Designing a nanobody against the ribosomal silencing factor RsfS

A tryptophan in a loop near the end of the target's chain is the most distinctive feature of this site: a broad aromatic surface, with a helix phenylalanine close by for a binder to cover along with it. The target is RsfS from Ichthyocystis, a protein that keeps the two ribosomal subunits from joining. Everything here, structures and outcomes alike, is computed; nothing has been measured in an assay.

Target sequence: MDDLLHQLIINTLETHKAQDVVFLDTSSFSTIFDSMIVASVGNPRHVQALGRYLVEALRKDKYQIVGVEGEGDGNWILIDAGVTIIHIMLTEVREYYAIEELWNKSPGSSRK

Starting nanobody sequence: EVQLVESGGGLVQAGGSLRLSCVASGITGGLNAAAWYRQPPGNERDWVATILRSVPLYADSVKGRFTVSRDNAKNTLYLQMNSLEPEDTATYYCWDRPTDIWGQGTLVTVSS

Co-folded model of the target and the binder:
């Protein structure tokens, strides 16, 4: 777990007015990454701007960026920083996918 | 109308490999939060793997042996299963998180 990396990500998201920033420990579900951070914002241009600010902050501090997905759509940007995955989501998209529920309950809504 | 159709199941010897496919129709934007479940004969449906955009998550019992992936152009979710064991025998189901739609399942039988 990289406390400096997590702090940079959370501070960047909060400085740029992201809402409901949530940290999820995912080390039991992956051999590659240890955590996810999820945040939401209220409009698509803000999603895109926040994605750019976070990429810039990571690069400035020399952290590796393995990949970025969804930069152009304003709904859901995924930034892969190696040990941590960051999800920046439009508020209604975050509610639609409800991805953090997977950690607090059995994955999926399936019942026997 | 959303539909998920699994294929690729069959009979395979222990130690073998099999690749399952789940083709989605009626989902705009692809399978962005989707999962594989399996139901062993006479047992409850168990979570196997989840994909969040390009990022996979796995149950402990399949880590290192199974790989979930997707092809956005084909609206298809895959499960590559290697080093299969008799305990992997089950009907495998594809599930889309936001629509709560399940496929009909594909049977995998692993002989010892």
């Amino acid at each position: 777990m990289d406390d400096l990396l997590h702090q940079l990500i959370i501070n960047t998201l909060e400085t740029h007015k992201a809402q409901d920033v949530v940290f999820l420990d995912t080390s039991s579900f992956s051999t590659i990454f240890d955590s996810m951070i999820v945040a939401s914002v209220g409009n698509p241009r803000h999603v895109q701007a926040l994605g750019r600010y976070l990429v810039e902050a990571l690069r400035k501090d020399k952290y590796q960026i393995v990949g970025v997905e969804g930069e152009g759509d304003g709904n859901w940007i995924l930034i892969d920083a190696g040990v941590t995955i960051i999800h920046i989501m439009l508020t209604e998209v975050r509610e639609y996918y409800a991805i953090e529920e997977l950690w607090n309950k059995s994955p999926g809504s399936s019942r026997k | 109308e959303v539909q998920l159709v699994e294929s690729g199941g069959g009979l395979v010897q222990a130690g073998g490999s099999l690749r399952l496919s789940c083709v989605a129709s009626g989902i705009t934007g692809g399978l962005n939060a989707a999962a594989w479940y399996r139901q062993p004969p006479g047992n409850e449906r168990d979570w196997v793997a989840t994909i969040l955009r390009s990022v996979p998550l796995y149950a402990d019992s399949v880590k290192g042996r199974f790989t979930v992936s997707r092809d956005n152009a084909k609206n298809t979710l895959y499960l590559q299963m290697n080093s299969l064991e008799p305990e992997d025998t089950a009907t495998y189901y594809c599930w889309d998180r936001p629509t709560d739609i399940w496929g009909q399942g594909t049977l995998v039988t692993v002989s010892s």

Numbering runs sequentially along each chain shown, so nanobody positions do not follow a standard antibody scheme. The tryptophan is W103 and the phenylalanine F29. In the starting model, the binder's CDR2 does much of the work. Its L52, V55 and L57 lie against nonpolar target residues including F33, M36 and L78, while R53 and S54 reach E69. From CDR1, N32 and A33 meet the target's Y97, and from CDR3, P98 covers Y96 and Y97. The starting design is the first baseline. Substitutions join the baseline only when predicted binding improves.

Trial 1. V55F/P98R enlarges a CDR2 side chain and puts a positive charge in CDR3. How does predicted binding respond?

Result: It is much reduced, and the baseline stays. V55 touches F33, M36, L78 and I85 of the target; F55 keeps all but M36. R98 still covers Y96 and Y97, as P98 did, and its backbone adds a hydrogen bond to Y96. N32, however, loses its contact and hydrogen bond with Y97. Phenylalanine may be too bulky for the space valine fills, though the pair is not separated here.

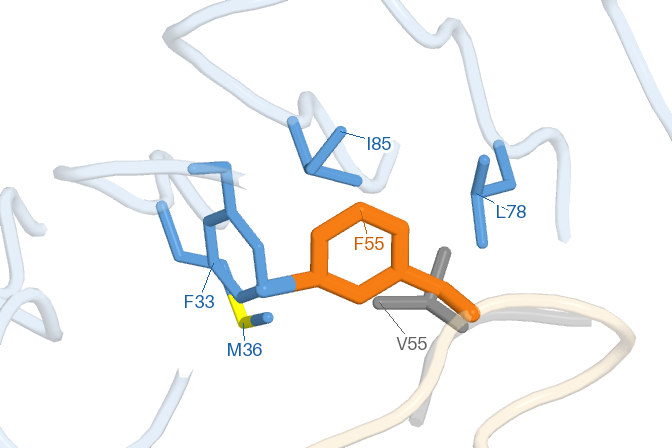
In this close-up of V55F, the old side chain is gray, the new one orange, and target residues F33, M36, L78 and I85 are blue. Each close-up shows one of several predicted models, with close polar atoms joined by dashes; the text goes by what most predictions agree on, which may be fewer bonds.

Trial 2. R97F/P98F places two neighboring aromatic rings in CDR3. Do they help?

Result: The predicted effect is negative, and neither substitution is kept. R97 makes only slight contact with Y97, A98 and E101 of the target, whereas F97 settles on L102. F98 covers Y96 and Y97 just as P98 did. N32 again loses Y97. Two greasy side chains may suit this partly polar edge poorly, but the contacts alone do not settle the matter.

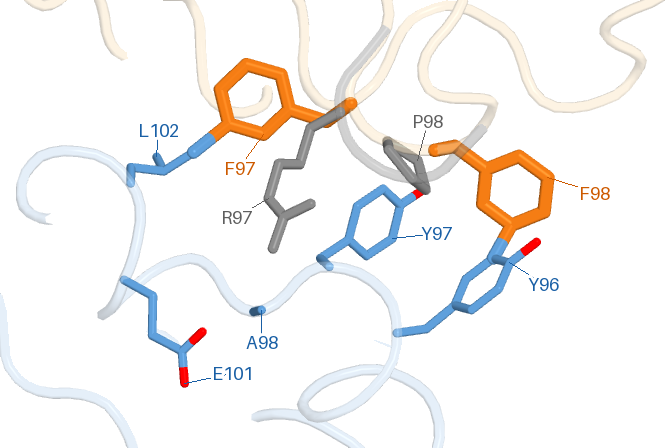
This close-up shows R97F and P98F with target residues Y96, Y97, A98, E101 and L102.

Trial 3. In A33Y/P56E, a small CDR1 residue becomes a large aromatic one and a CDR2 proline becomes acidic. Better or worse?

Result: The pair is predicted to bind worse, so the baseline is unchanged. A33 touches only Y97, while Y33 spreads over Y97, I99 and L102. P56 makes a marginal contact with F33, and E56 has no lasting contact at all. The added contacts at position 33 do not bring a better prediction; the larger side chain may strain the fit around it.

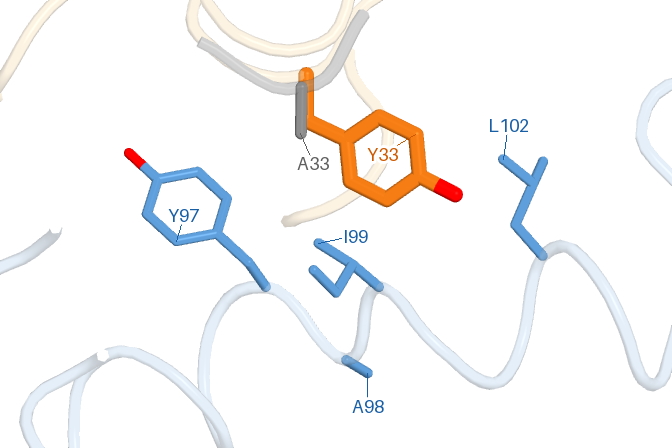
This close-up shows A33Y beside target residues Y97, A98, I99 and L102.

Trial 4. R53L/P98N removes a positive charge from CDR2 and introduces a small polar residue in CDR3. What becomes of predicted affinity?

Result: It is essentially unchanged, and the baseline stays. R53 lies on E69, W76 and L78, forms salt bridges with E69 and D73, and bonds to the backbone of W76. L53 keeps the packing but loses every polar link. N98 gives up Y97 yet gains a backbone hydrogen bond to Y96. Those salt bridges may therefore be worth less than they appear, unless N98 is making up for their loss.

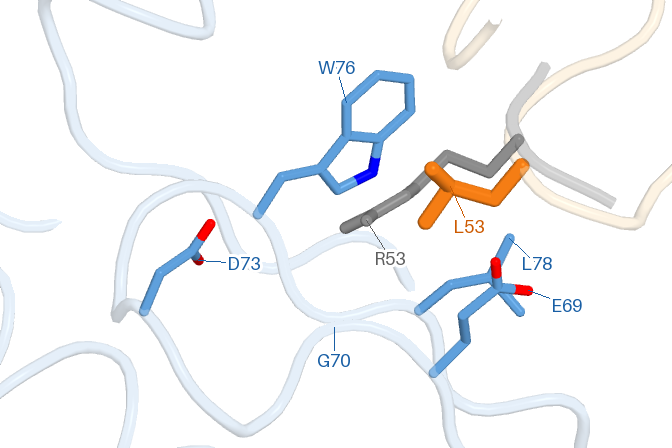
This close-up shows R53L with target residues E69, G70, D73, W76 and L78.

Trial 5. R53I/R97Y replaces two arginines, one in CDR2 and one in CDR3. Does the baseline change?

Result: No; predicted binding is reduced. I53 still packs against E69, W76 and L78 but has none of arginine's polar links. Y97 of the binder bonds to the backbone of A98 and touches L102 and K105. The whole pose shifts, and S54 and R70 both lose their links to E69. Losing so much polar contact around an acidic residue is a plausible reason, though the two substitutions cannot be told apart.

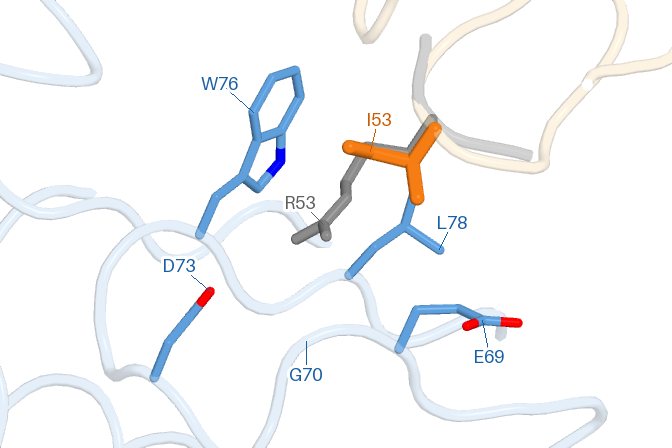
This close-up shows R53I with target residues E69, G70, D73, W76 and L78.

Trial 6. R53Q/P98S puts an uncharged polar residue in CDR2 and a small polar one in CDR3. Is this pair an improvement?

Result: Yes, predicted binding is improved, and both substitutions are carried forward. Q53 loses the salt bridges but still packs on E69, W76 and L78 and keeps the hydrogen bond to the backbone of W76. S98 stays on Y96 and Y97 while its backbone bonds to Y96. N32 loses Y97, but L52 and A33 now reach W76, and W47 reaches W103. Glutamine may suit position 53 by staying polar without needing a charged partner.

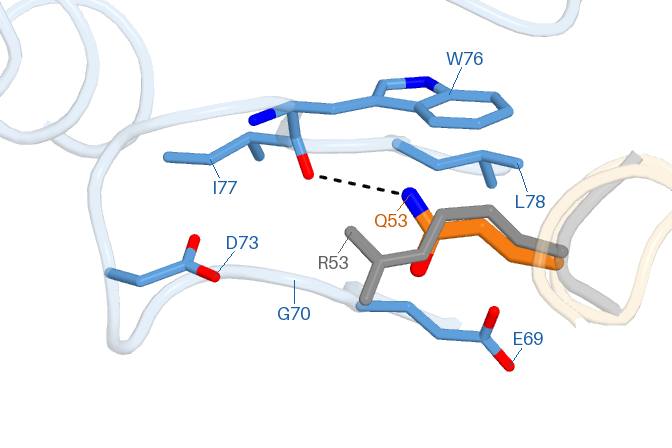
This close-up shows R53Q with target residues E69, G70, D73, W76, I77 and L78.

Trial 7. S54K/L57M changes two CDR2 positions in the new baseline. What is the effect?

Result: The predicted effect is strongly negative, and the baseline stays. S54 hydrogen-bonds to E69 through both backbone and side chain, and L57 sits among T26, F29, F33, M36 and W103. The model of the variant is too uncertain for its new contacts to be read. Lysine's charge should in principle suit E69, so charge offers no explanation; its length, or the change at position 57, may be to blame.

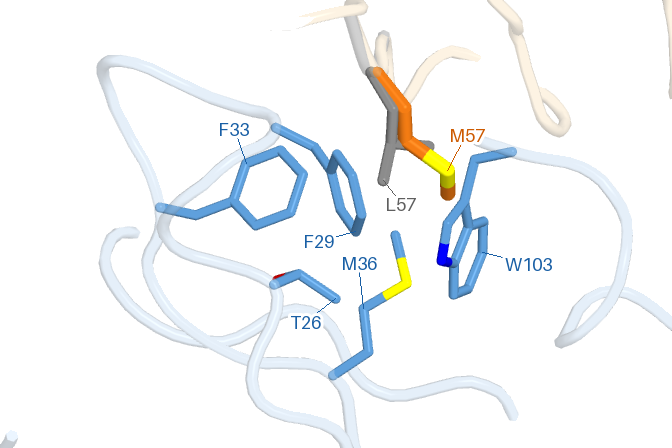
This close-up shows L57M laid onto the earlier design's pose, with target residues T26, F29, F33, M36 and W103.

Trial 8. Q53R/S98N restores the CDR2 arginine and tries asparagine in CDR3. Does predicted affinity rise?

Result: It falls, and Q53 and S98 remain. R53 recovers its salt bridges with E69 and D73 and keeps the bond to the backbone of W76. N98 retains the backbone bond to Y96 but no longer covers Y97. On paper the charged contacts look richer, yet the prediction is poorer. Burying a charge can carry a cost that offsets its pairing, and the smaller contact of N98 may also matter.

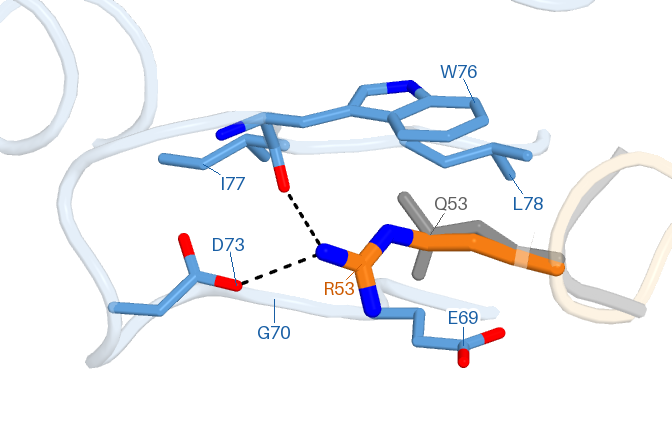
This close-up shows Q53R with target residues E69, G70, D73, W76, I77 and L78.

Trial 9. L52Y/L57V alters two CDR2 leucines, making one aromatic and the other shorter. How does the design fare?

Result: Far worse, by prediction, and both leucines stay. L52 touches M36, W76, H87 and I99, and L57 touches T26, F29, F33, M36 and W103. No dependable placement emerges for either replacement. Valine may be too short to fill leucine's space, while tyrosine brings a polar hydroxyl to a largely nonpolar patch; the trial cannot say which matters more.

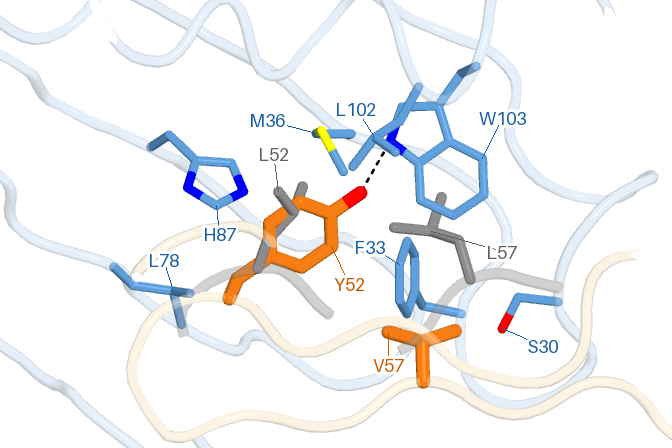
This close-up shows L52Y and L57V with target residues S30, F33, M36, L78, H87, L102 and W103.

Trial 10. S54T/V55F adds a methyl group at one CDR2 position and an aromatic ring at the next. Is the site tolerant?

Result: Apparently not: predicted binding is greatly reduced, and the baseline stands. S54 holds E69 by hydrogen bonds, and V55 rests on F33, L78 and I85. The variant's interface cannot be modelled with confidence. As in the first trial, F55 comes with a large predicted loss, which fits the idea that the ring is too big, although T54 shares the uncertainty.

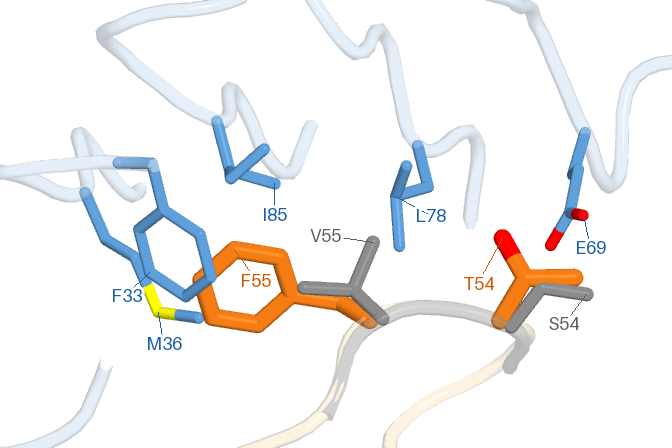
This close-up shows S54T and V55F laid onto the earlier design's pose, with target residues F33, M36, E69, L78 and I85.

Trial 11. T50G/L52I trims one CDR2 side chain and reshapes another. What follows?

Result: The variant is predicted to bind worse and is not adopted. T50 packs on L102 and bonds to its backbone; G50, with no side chain, hardly meets it. I52 keeps M36, W76 and I99, trading H87 for L102. N32 regains Y97, but Q53 loses its bond to W76 and S54 its backbone bond to E69. The missing side chain at position 50 is one likely cause, not an isolated one.

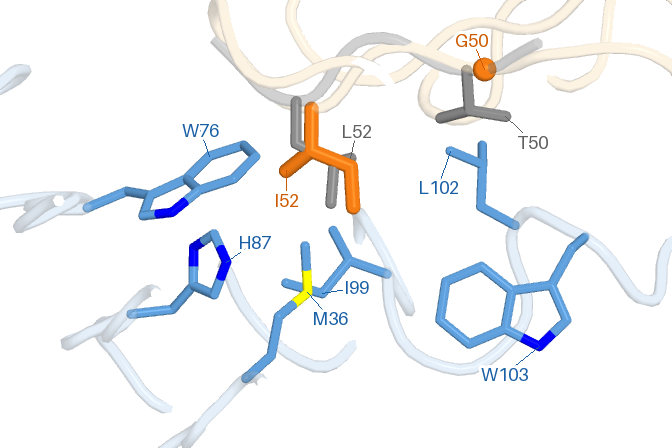
This close-up shows T50G and L52I with target residues M36, W76, H87, I99, L102 and W103.

Trial 12. With T50Y/L57K, CDR2 gains a large aromatic residue and a positive charge. Can it accommodate them?

Result: The prediction says no, by a wide margin, and the baseline holds. T50 contacts L102, and L57 lies against T26, F29, F33, M36 and W103. The new arrangement is not resolved reliably. A charged lysine is a poor match for the nonpolar surroundings of L57, which is a reasonable explanation, but Y50 may contribute.

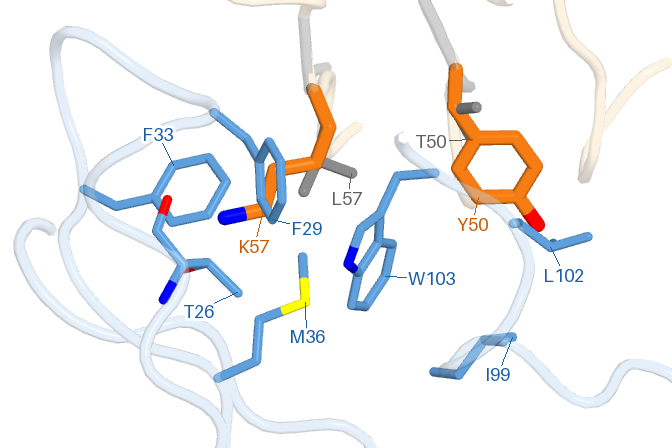
This close-up shows T50Y and L57K laid onto the earlier design's pose, with target residues T26, F29, F33, M36, I99, L102 and W103.

Trial 13. T50E/S98G introduces an acid in CDR2 and removes a side chain from CDR3. Does the pair earn a place?

Result: It does: predicted affinity rises, and both substitutions join the baseline. E50 still packs on L102 but loses the hydrogen bond to its backbone. G98 keeps the backbone bond to Y96 without covering the tyrosines. N32 regains Y97, and R97 now bonds to the backbone of A98, while Y37, W47 and W95 each lose a contact. Glycine's small size may let CDR3 settle better, though T50E could be responsible instead.

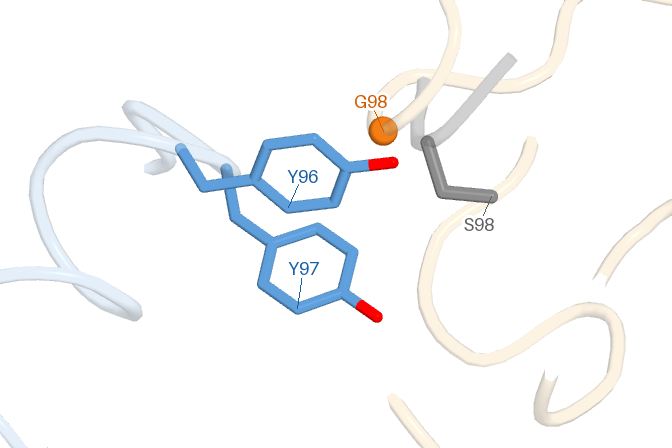
This close-up shows S98G with target residues Y96 and Y97.

Trial 14. L57F/G98N puts a ring in CDR2 and a side chain back into CDR3. Is either welcome?

Result: Together they are predicted to bind far worse, and L57 and G98 stay. In this baseline L57 touches F29, F33 and M36, and the backbone of G98 bonds to Y96. The variant yields no trustworthy interface. Phenylalanine is larger and more rigid than leucine and may not fit the same space, but N98 came with it.

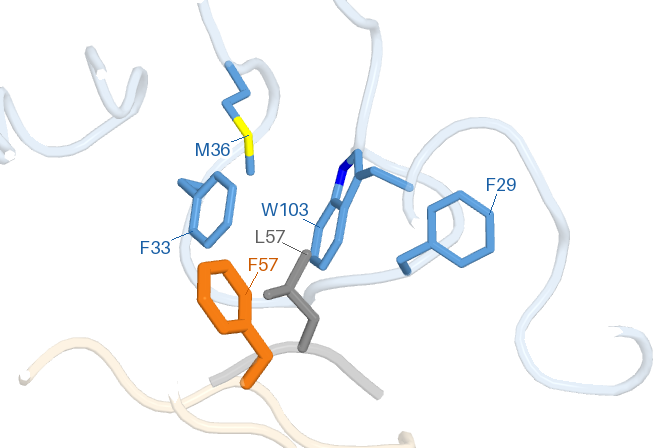
This close-up shows L57F with target residues F29, F33, M36 and W103.

Trial 15. L52F/S54D brings an aromatic ring and a negative charge into CDR2. Which way does the prediction go?

Result: Predicted binding is improved, and both substitutions are carried forward. L52 touches M36, W76, H87 and I99; F52 gives up M36 but reaches W76, L78, H87, I99 and W103. D54 replaces hydrogen bonds to E69 with a like charge nearby, which looks unfavorable. The pose shifts, bringing Y37 to W103 and K105. The broad nonpolar ring of F52 may outweigh the charge clash; the contacts do not show what D54 contributes.

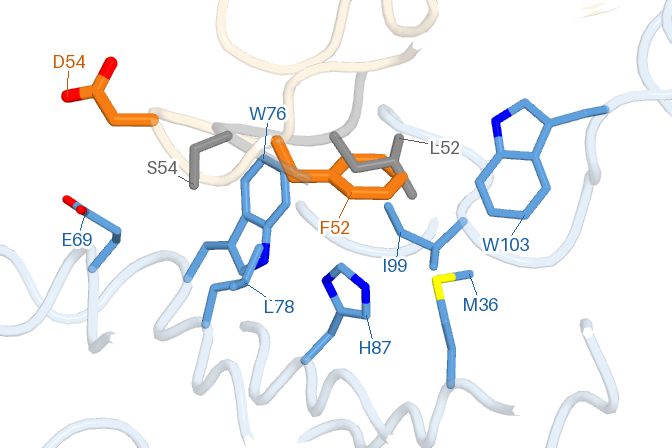
This close-up shows L52F and S54D with target residues M36, E69, W76, L78, H87, I99 and W103.

Trial 16. Q53Y/R97Y installs tyrosines in CDR2 and CDR3. How does this compare with the baseline?

Result: It is predicted to be far worse, so Q53 and R97 remain. Q53 packs on E69 and W76 and bonds to the backbone of W76. R97 rests on Y97, its side chain bonds to the backbones of A98 and E101, and its own backbone bonds to R111. The replacements' contacts cannot be read with confidence. Tyrosine has fewer polar groups than arginine, so it may not replace all these links.

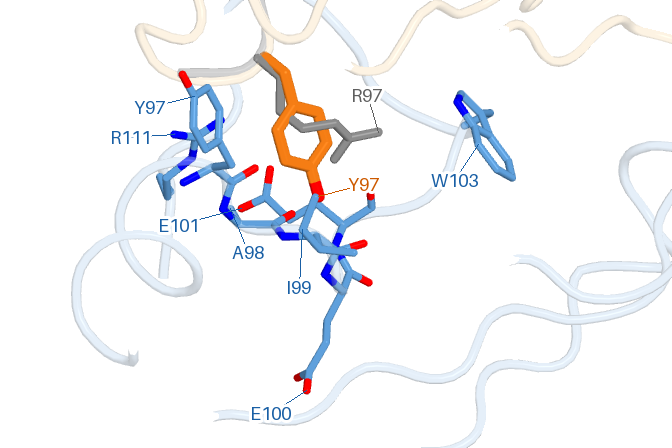
This close-up shows R97Y laid onto the earlier design's pose, with target residues Y97, A98, I99, E100, E101, W103 and R111.

Trial 17. V55M/L57M swaps two CDR2 residues for flexible methionines. Are they adequate substitutes?

Result: The predicted loss is large, and neither is adopted. M55 keeps L78 and D80 and adds I85. M57 keeps F33 and W103, exchanging I85 for M36. The direct contacts thus look sound and do not explain the result. Around them, Y37 loses W103, W47 loses F33 and Q53 loses E69, so the longer side chains may be disturbing their neighbors.

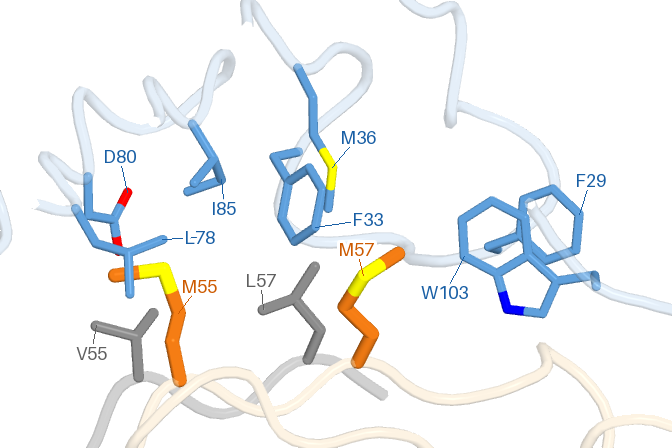
This close-up shows V55M and L57M with target residues F29, F33, M36, L78, D80, I85 and W103.

Trial 18. A33M/D54T enlarges a CDR1 side chain and removes the CDR2 acid. Does predicted binding hold up?

Result: It drops sharply, and the baseline stays. A33 touches W76 and Y97; M33 adds I99. T54 packs on E69 where D54 had only set a like charge near it. Yet the pose shifts: Y37 loses W103 and K105, and R45 loses P107. Extra bulk at position 33 may be forcing that movement, though the loss of D54 is not ruled out.

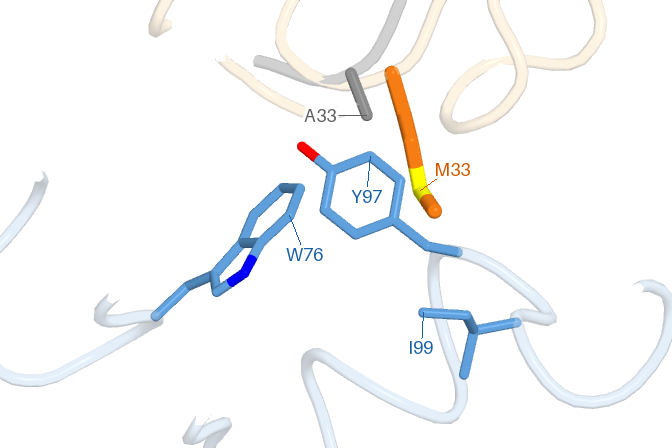
This close-up shows A33M with target residues W76, Y97 and I99.

The overall best is therefore the design from trial 15, which carries T50E/L52F/R53Q/S54D/P98G relative to the start and is predicted to bind far better.

Final nanobody sequence: EVQLVESGGGLVQAGGSLRLSCVASGITGGLNAAAWYRQPPGNERDWVAEIFQDVPLYADSVKGRFTVSRDNAKNTLYLQMNSLEPEDTATYYCWDRGTDIWGQGTLVTVSS

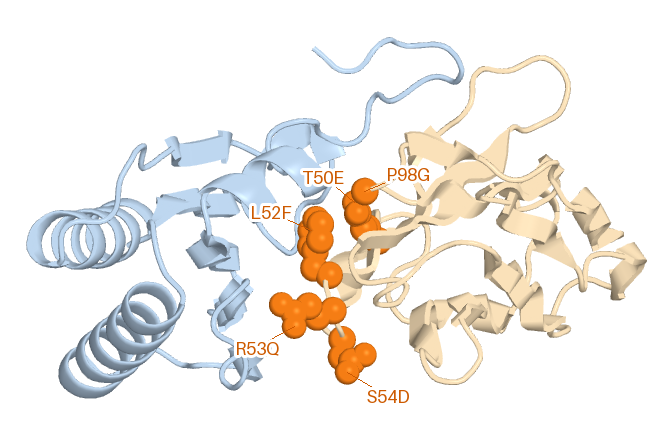
The whole final complex is shown with the target in pale blue, the binder in pale orange, and the side chains that differ from the start as orange spheres.

What does this target want from a binder? The predictions favor a CDR2 that offers closely fitted nonpolar side chains to F33, L78, I85 and W103. Position 57 keeps leucine: methionine, valine, lysine and phenylalanine all accompany large predicted losses, though always with a partner substitution. Position 55 keeps valine, since phenylalanine and methionine fare badly in similar pairs. Position 52 favors phenylalanine, which spans W76 and W103 in the final model; isoleucine and tyrosine do worse in their pairs.

Around that core, polarity needs care. At position 53, glutamine is favored over arginine, even though arginine makes salt bridges, so visible charge pairs are a poor guide here. At position 50, glutamate is favored over threonine, and in the final model it hydrogen-bonds to W103; glycine and tyrosine look unpromising. At position 54, aspartate belongs to the best design despite sitting near E69, and the reason remains open.

In CDR1, a small alanine at position 33 is the safer choice, as tyrosine and methionine both accompany losses. In CDR3, R97 is worth keeping for its links to A98 and E101, while position 98 seems to prefer a small residue, with glycine in the best design. The main things to avoid are added bulk at positions 33, 55 and 57, and charge at 57. Because every trial changed two positions at once, these are leanings of the predictions, and single substitutions would be needed to separate the effects.